A lysine on a loop of the target, 4-hydroxybenzoyl-CoA thioesterase from Flexistipes, offered its positive charge to both chains of the starting antibody Fv. All structures and outcomes here are a model's predictions, plausible but never measured.

Target: MKYRFKEEIKVRFADLDAYGHVNNATFFTYLETARTNTFLSTFNNLMEKGILLIVVKTECSYLKPITLIDRVFVEFGITSKGKTSFVIDYEINNGKSVTFATASTTMVCLDKNSGKTVKVPGELEEYLFD

Starting Fv: VH: QVQLVQSGAEVKKPGASVKLSCKASGFTLNNYDISWVRQAPGQGLEWMGEIIPEFDLTNYAQKFQGRVTITADTSTSTAYMELSSLRSEDTAVYYCAREDESVKVSSGGRSYYYFDSWGQGTLVTVSS VL: DIQMTQSPSSLSASVGDKVTITCHASQGIGNDLAWYQQKPGKAPKPLIYAASILQSGVPSRFSGGGSGADYTLTISSLQPEDFATYYCQQNEDQPLTFGQGTKVEIK

Co-folded model of the target and the binder:
């Protein structure tokens, strides 16, 4: 596995465009679903401490279309950090040799009350891979 | 060599604005946080605010909120600080400074931050 | 806001003296502390980061110590070029704050 975490995504009929392919914008929903499912308790603990994580940039490179019958997995990990930001890299694949897309999300840590940026909390640093 | 070269001295009247520049060389401006720090004559150092150029995010000290605007132009590798509604107590030397992360040896080690490079300073004098 | 209080505000010393400057933070700052040297008419120069790590090119007579809320800068044997004002600075929380400075003067 290229990245530390892996989540299966269920493709829904409503995800498809007129050509029977998952709409490109829906790929971003798959990224969000995967990271949220994996990090839910960490994100909730941080929110209780008044720390919000916001997306400031997401990009996706579309390599092959996804259809209703495809099995879809999102492999991802926190691959780098700055002072107040961190990057999640993703590969969307079929669990075998087919890669549907690669993606990247940059998130910034904020104090909920002041709206100012804060350092990446230690709870997230434990997930960082080389 | 990492360098920050600031614009020249300014003389202003109360109520005016000033916009200072800070040209970066030897590094990619977009990869570092830039702060502005001032020093009134005979006084200590006072942090005014910062820009995170990668995300175009700014943080200002509460004292300057509403009067200070910090921007960056990555195409010219230049950061700017504009201070409005100038008063005599704004007479100071204004520095831009690059913030860098201290390197940790082990995975999961704590990161520490400091101003590793400073501009030469720009004197702004506010007098009637 | 985290207040940084340096002690002493000034001191007079001779070449060869050991000099210790203290910096007290109003709360713990987790060793996220830097020291700067400033000479008249010049920009501050980084000496120490992470409370105790010397910046590249800084002489070994400079050392930093402490933890929590209390930190020190030590010059083991003062040299003529060390007469300057020294500032501590915390980077734990915004706004970033400096100590008021310690002026080291020749006796």
């Amino acid at each position: 596995m290229k990245y530390r975490f892996k989540e299966e995504i269920k493709v829904r009929f409503a995800d498809l465009d007129a050509y029977g392919h998952v709409n490109n914008a829906t790929f971003f929903t798959y990224l969000e679903t995967a990271r949220t499912n994996t990090f839910l308790s960490t994100f909730n603990n941080l929110m209780e401490k008044g720390i919000l994580l916001i997306v400031v940039k997401t990009e996706c490179s579309y390599l092959k279309p996804i259809t209703l019958i495809d099995r879809v997995f999102v492999e991802f990990g926190i691959t780098s950090k700055g002072k107040t930001s961190f990057v999640i890299d993703y590969e969307i694949n079929n669990g075998k040799s087919v890669t549907f897309a690669t993606a990247s999300t940059t998130m910034v840590c904020l104090d909920k009350n002041s709206g100012k940026t804060v350092k990446v909390p230690g709870e997230l640093e434990e997930y960082l891979f080389d | 060599q990492v360098q920050l070269v600031q614009s020249g001295a300014e003389v202003k009247k109360p109520g005016a604005s000033v916009k200072l520049s800070c040209k970066a060389s030897g590094f990619t401006l977009n990869n570092y946080d830039i702060s502005w720090v001032r020093q009134a004559p005979g006084q200590g150092l006072e942090w005014m605010g910062e820009i995170i150029p990668e995300f175009d995010l700014t943080n200002y000290a509460q004292k300057f909120q509403g009067r200070v605007t910090i921007t960056a132009d990555t195409s010219t590798s230049t950061a700017y600080m504009e201070l409005s509604s100038l008063r005599s107590e704004d007479t100071a030397v204004y520095y831009c400074a690059r913030e860098d992360e201290s390197v940790k040896v082990s995975s999961g080690g704590r990161s520490y931050y400091y101003f590793d490079s400073w501009g030469q300073g720009t004197l702004v004098t506010v007098s009637s | 806001d985290i207040q940084m209080t340096q002690s002493p505000s000034s001191l007079s010393a001779s070449v060869g003296d050991k000099v210790t400057i203290t910096c007290h933070a109003s709360q713990g700052i987790g060793n996220d502390l830097a020291w700067y040297q400033q000479k008249p008419g010049k920009a501050p120069k980084p000496l120490i980061y992470a409370a105790s790590i010397l910046q590249s090119g800084v002489p070994s007579r400079f050392s930093g110590g402490g933890s929590g809320a209390d930190y020190t800068l030590t010059i083991s044997s003062l040299q003529p070029e060390d007469f300057a004002t020294y500032y501590c600075q915390q980077n734990e929380d915004q706004p970033l704050t400096f100590g008021q400075g310690t002026k080291v003067e020749i006796k």

Numbering is sequential along each chain. That lysine, target Lys83, lay near target Lys81 and Lys119, while heavy-chain CDR-H2 covered a patch including target Val56, Val108 and Thr117.

## Variant 1

Heavy-chain Gly109Ala and light-chain Gln94Glu replaced residues that grazed target Glu125 and target Lys116 and Thr117, respectively. Honestly, the mutant looked like a step backward in predicted binding. It could not be placed reliably, and such faint contacts did not explain why.

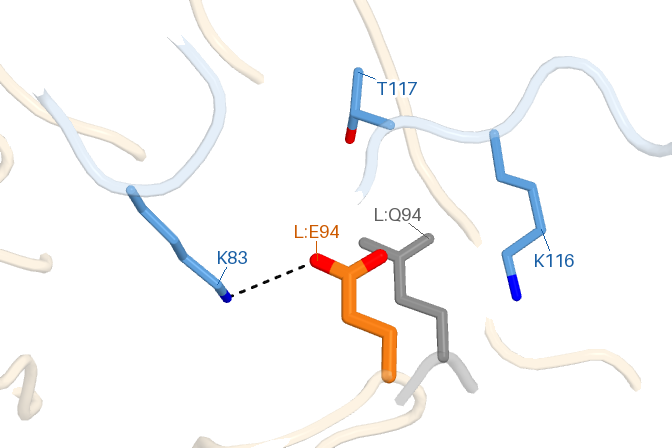
Light-chain Gln94Glu near target Lys83, Lys116 and Thr117, with the old side chain gray, the new one orange and target residues blue. In every panel, a dashed line is a polar contact in that particular model; some don't hold up in repeat predictions, and the text doesn't count them.

## Variant 2

The heavy chain took Glu50Gln, Phe55Gln, Arg110Tyr and Tyr113Asp. Glu50 had brushed target Thr117, Phe55 had covered Val56, Ser85, Thr106 and Val108, and Arg110 had sat near the like-charged Lys119. Tyr113 had hydrogen-bonded to target Lys81 and rested against Lys83 and Lys119.

Introducing these gave a decline in predicted binding, with no dependable pose. Swapping interface rings for small polar groups may have cost packing, though no mutation was isolated.

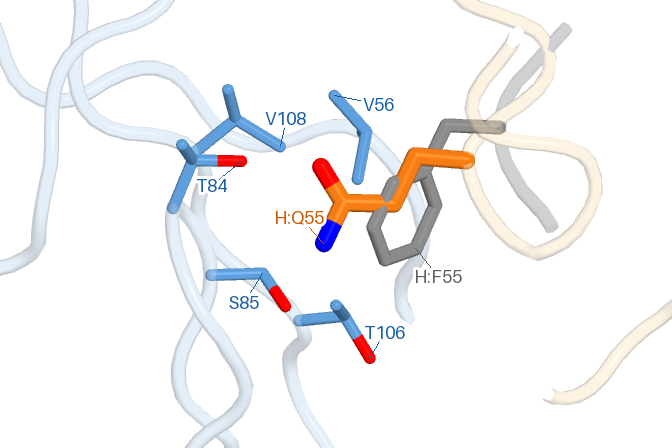
Heavy-chain Phe55Gln, laid onto the earlier pose, with target Val56, Ser85, Thr106 and Val108.

## Variant 3

Heavy-chain Tyr113His altered the same ring beside the target's lysines, and light-chain Asn31Asp changed a residue with no lasting contact. The pair seemed to hurt predicted binding. Its position on the target was uncertain, with the tyrosine's loss the likelier cause.

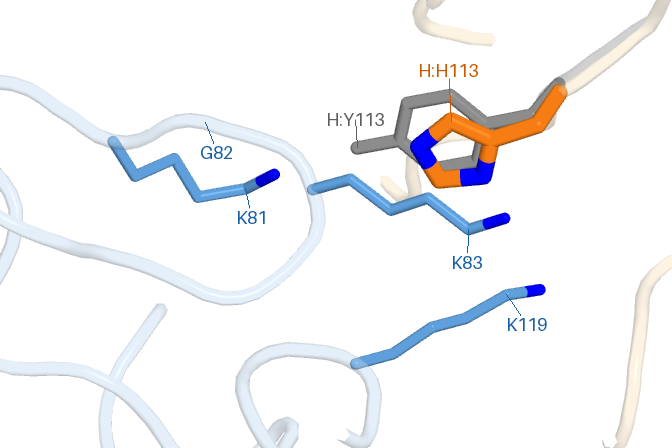
Heavy-chain Tyr113His, overlaid on the earlier pose, with target Lys81, Lys83 and Lys119.

## Variant 4

Heavy-chain Tyr113His was made alone, at the contact with target Lys81, Lys83 and Lys119. Honestly, the modelled mutant looked like a setback, again lacking a settled pose. Histidine probably could not match tyrosine's reach or its broad face against the lysines' carbon chains.

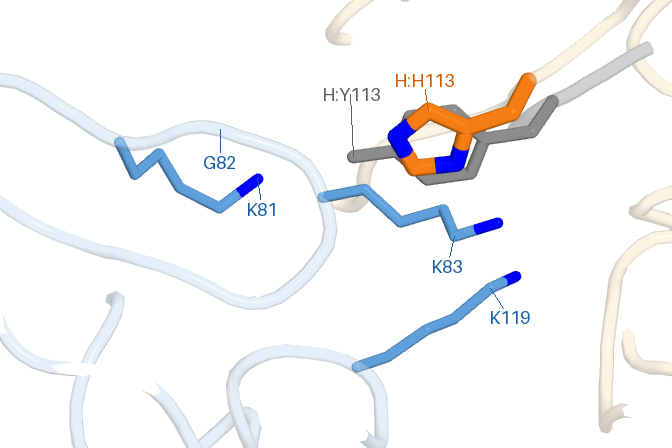
Heavy-chain Tyr113His beside target Lys81, Gly82, Lys83 and Lys119.

## Variant 5

Heavy-chain Ser107Ile came with light-chain Asn91Ser. Ser107 had skimmed target Leu128 and Asp130, while Asn91 had hydrogen-bonded to target Lys83 and, through its backbone, to Lys119. Making both changes lowered computed binding and left the docking unclear. Serine may have been too short to reach Lys83, though the isoleucine could also have been responsible.

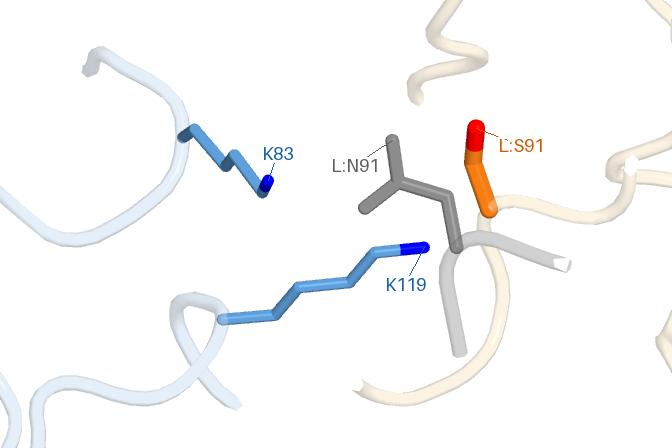
Light-chain Asn91Ser with target Lys83 and Lys119.

## Variant 6

Heavy-chain Glu101Ile and light-chain Glu92Thr replaced acids in light contact with target Lys81 and Lys119, respectively. The changes seemed to weaken predicted binding, and no trustworthy pose emerged. Losing negative charge near lysines, or stiffening CDR-H3 with a branched residue, could have contributed.

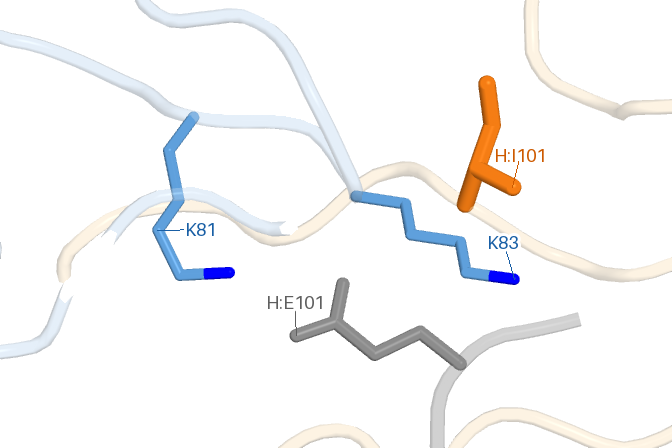
Heavy-chain Glu101Ile, superposed on the earlier pose, near target Lys81 and Lys83.

## Variant 7

Heavy-chain Asp33Leu, Leu57Trp and Ser102Arg accompanied light-chain Asp93Ser. Asp33 had grazed target Lys83 and Leu57 had lain against Val108 and Thr117, while the other two had no persistent contact.

Honestly, the mutant looked like an improvement in predicted binding, and it replaced the start as the running best. Trp57 spread over target Leu110 and Thr117, Leu33 leaned on Lys83, Arg102 just reached Lys81, and Ser93 stayed clear. Added nonpolar contact may have helped, but the credit could not be divided.

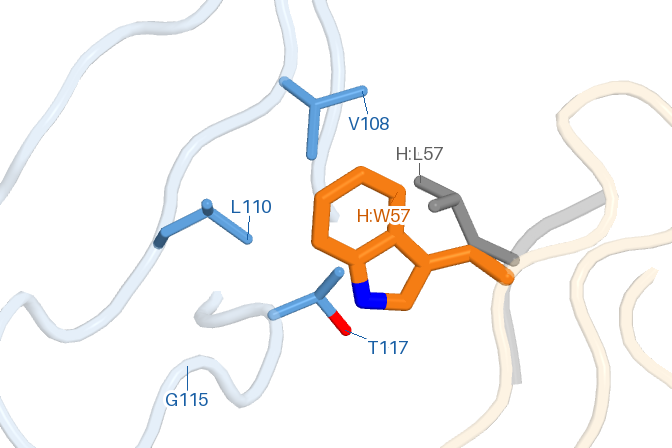
Heavy-chain Leu57Trp with target Val108, Leu110 and Thr117.

## Variant 8

Light-chain Asn91Pro and Glu92Tyr changed neighbours in CDR-L3. Asn91 had bonded to target Lys83 and Lys119, and Glu92 by now formed a salt bridge with Lys119. Introducing them brought a steep decline in expected binding, with no credible placement. Both polar side chains were gone, and proline may also have distorted the loop.

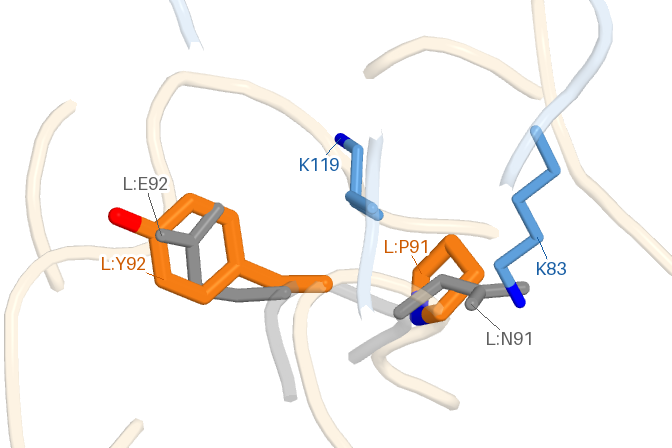
Light-chain Asn91Pro and Glu92Tyr facing target Lys83 and Lys119.

## Variant 9

Heavy-chain Phe55Ile replaced the ring lying over target Val56, Ser85, Thr106 and Val108. The change seemed to help predicted binding and was carried forward.

Ile55 kept only Val56 and Thr106, and the surrounding heavy-chain contacts shifted. Glu101 gained a hydrogen bond to the backbone of target Lys83, Arg102 met Ser80, and Asn59 settled against Thr117. Asn59 lost Lys116 and its bond to the Thr117 backbone, and Ile52 left Thr117. A smaller but still nonpolar side chain perhaps let the Fv seat better.

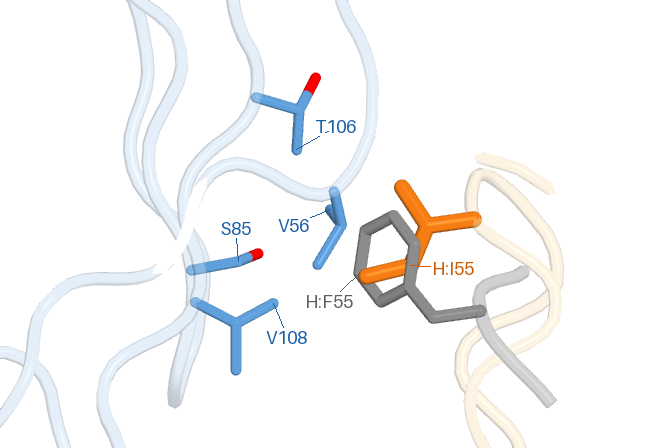
Heavy-chain Phe55Ile against target Val56, Ser85, Thr106 and Val108.

## Variant 10

Heavy-chain Trp57Leu and Arg102Lys came together. Trp57 had covered target Val56, Leu110 and Thr117, while Arg102 had lain along Ser80 and Val87 and hydrogen-bonded to Ser85. Honestly, the mutant looked like a large step backward in the model, which could not dock it with confidence. Since lysine kept the charge, the broad indole, the flat guanidinium group or both probably mattered.

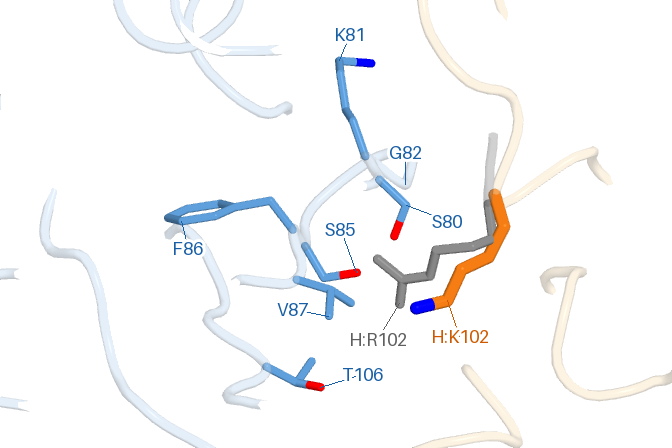
Heavy-chain Arg102Lys among target Ser80, Lys81, Ser85 and Val87.

## Variant 11

Heavy-chain Glu99Asp shortened an acid salt-bridged to target Lys83, and light-chain Pro95Gly replaced a residue without steady contact. Introducing the pair cut predicted binding sharply and left the pose unresolved. Aspartate may have fallen short of the lysine, or glycine may have loosened CDR-L3.

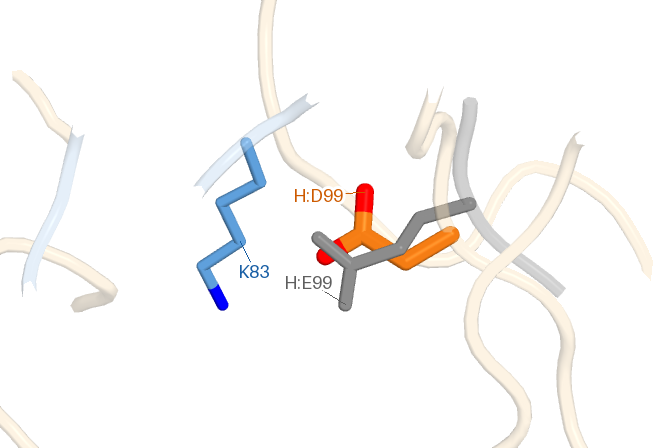
Heavy-chain Glu99Asp with target Lys83.

## Variant 12

Heavy-chain Pro53Val and Glu101Gly were paired. Pro53 had made no regular contact, whereas Glu101 had hydrogen-bonded to target Ser85 and to the backbone at Gly82 and Lys83. The changes seemed to help computed binding, and both entered the running best.

Val53 stayed off the target, and Gly101 only brushed target Lys81 and Gly82. Heavy-chain Arg102 gained packing against Lys81, while Asn59 lost its packing against Thr117. These contacts hardly explained the gain, though glycine may have let CDR-H3 relax.

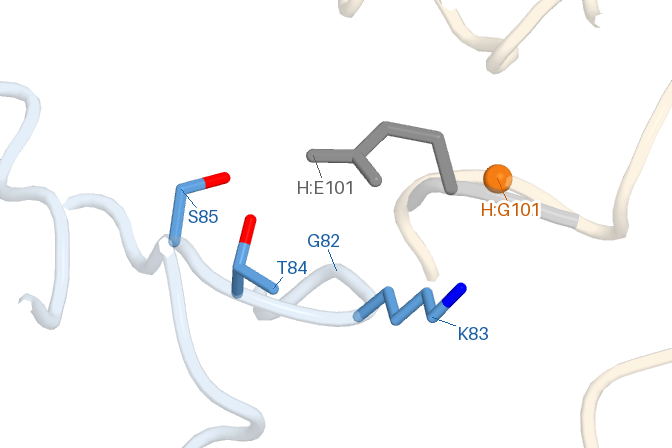
Heavy-chain Glu101Gly beside target Gly82, Lys83, Thr84 and Ser85.

## Variant 13

Heavy-chain Asp100Ile, at a position with no stable contact, accompanied light-chain Asn91Asp, where asparagine had bonded to target Lys83 and Lys119. Honestly, the mutant looked like an advance in predicted binding, and it became the running best.

Asp91 formed a salt bridge with Lys83 and kept its backbone bond to Lys119, while Ile100 remained uninvolved. Heavy-chain Arg102 gained a hydrogen bond to target Ser80, Tyr113 lost its bond to Lys81 but met Gly82, and Leu33 left Lys83. Adding charge without changing size plausibly suited position 91, although that mutation was not tested alone.

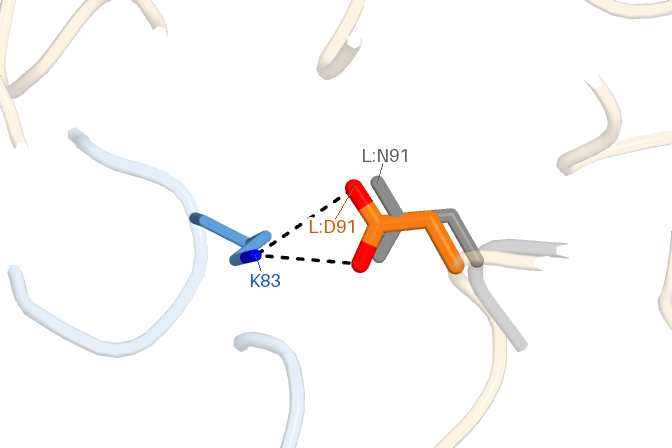
Light-chain Asn91Asp with target Lys83.

## Variant 14

The heavy chain took Glu50Gln, Asn59Ala, Gly101Thr and Ser106Glu. Glu50 had been salt-bridged to target Lys83, and Asn59 had touched and hydrogen-bonded to Thr117. Gly101 had skimmed target Lys81 and Gly82, and Ser106 had grazed Asp130.

Introducing these gave a large drop in predicted binding and no reliable pose. Lost polar bonds, a stiffer loop and an acid beside target Asp130 were all possible causes.

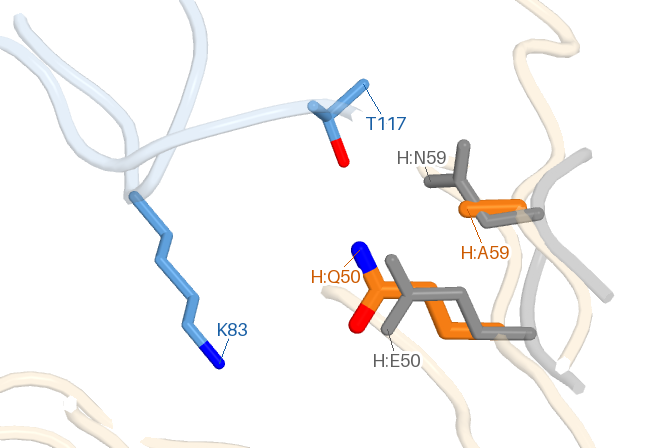
Heavy-chain Glu50Gln and Asn59Ala with target Lys83 and Thr117.

## What the predictions favored

Variant 13 was the overall best, predicted to bind far better than the start, with moderate confidence in its interface. It carried heavy-chain Asp33Leu, Pro53Val, Phe55Ile, Leu57Trp, Asp100Ile, Glu101Gly and Ser102Arg, plus light-chain Asn91Asp and Asp93Ser.

Final Fv: VH: QVQLVQSGAEVKKPGASVKLSCKASGFTLNNYLISWVRQAPGQGLEWMGEIIVEIDWTNYAQKFQGRVTITADTSTSTAYMELSSLRSEDTAVYYCAREIGRVKVSSGGRSYYYFDSWGQGTLVTVSS VL: DIQMTQSPSSLSASVGDKVTITCHASQGIGNDLAWYQQKPGKAPKPLIYAASILQSGVPSRFSGGGSGADYTLTISSLQPEDFATYYCQQDESQPLTFGQGTKVEIK

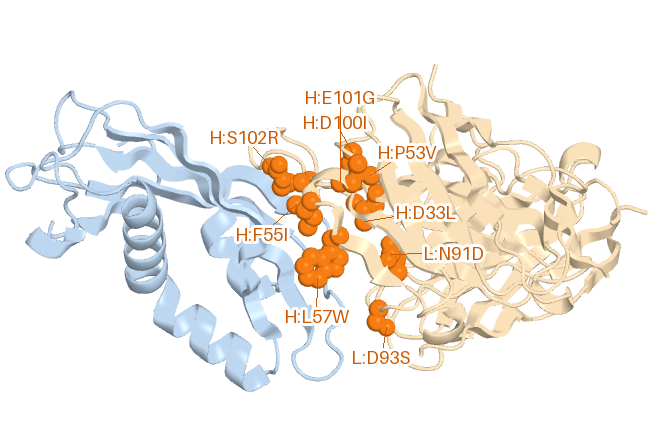
The final complex, with the target pale blue, the binder pale orange and side chains differing from the start as orange spheres.

The predictions favored acids around the target's lysines: heavy-chain Glu50 and Glu99 and light-chain Asp91 at Lys83, and light-chain Asp32 at Lys119. Heavy-chain Tyr113 supplied a ring against Gly82 and Lys83 and bonded to their backbone.

The target's Val56, Val108 and Leu110 patch suited a compact nonpolar residue at heavy-chain 55 and a broad aromatic at 57, with heavy-chain Asn59 and light-chain Gln94 hydrogen-bonding to nearby Thr117. Along target Thr79 to Lys81, the favored CDR-H3 combined Gly101, an extended Arg102 and backbone hydrogen bonds from Val103 and Val105.

The clearest thing to avoid was histidine at heavy-chain 113. On evidence from combined mutations only, the predictions also disfavored shortening or neutralizing the partners of target Lys83, shrinking heavy-chain Trp57 or Arg102, and placing a branched residue at heavy-chain 101.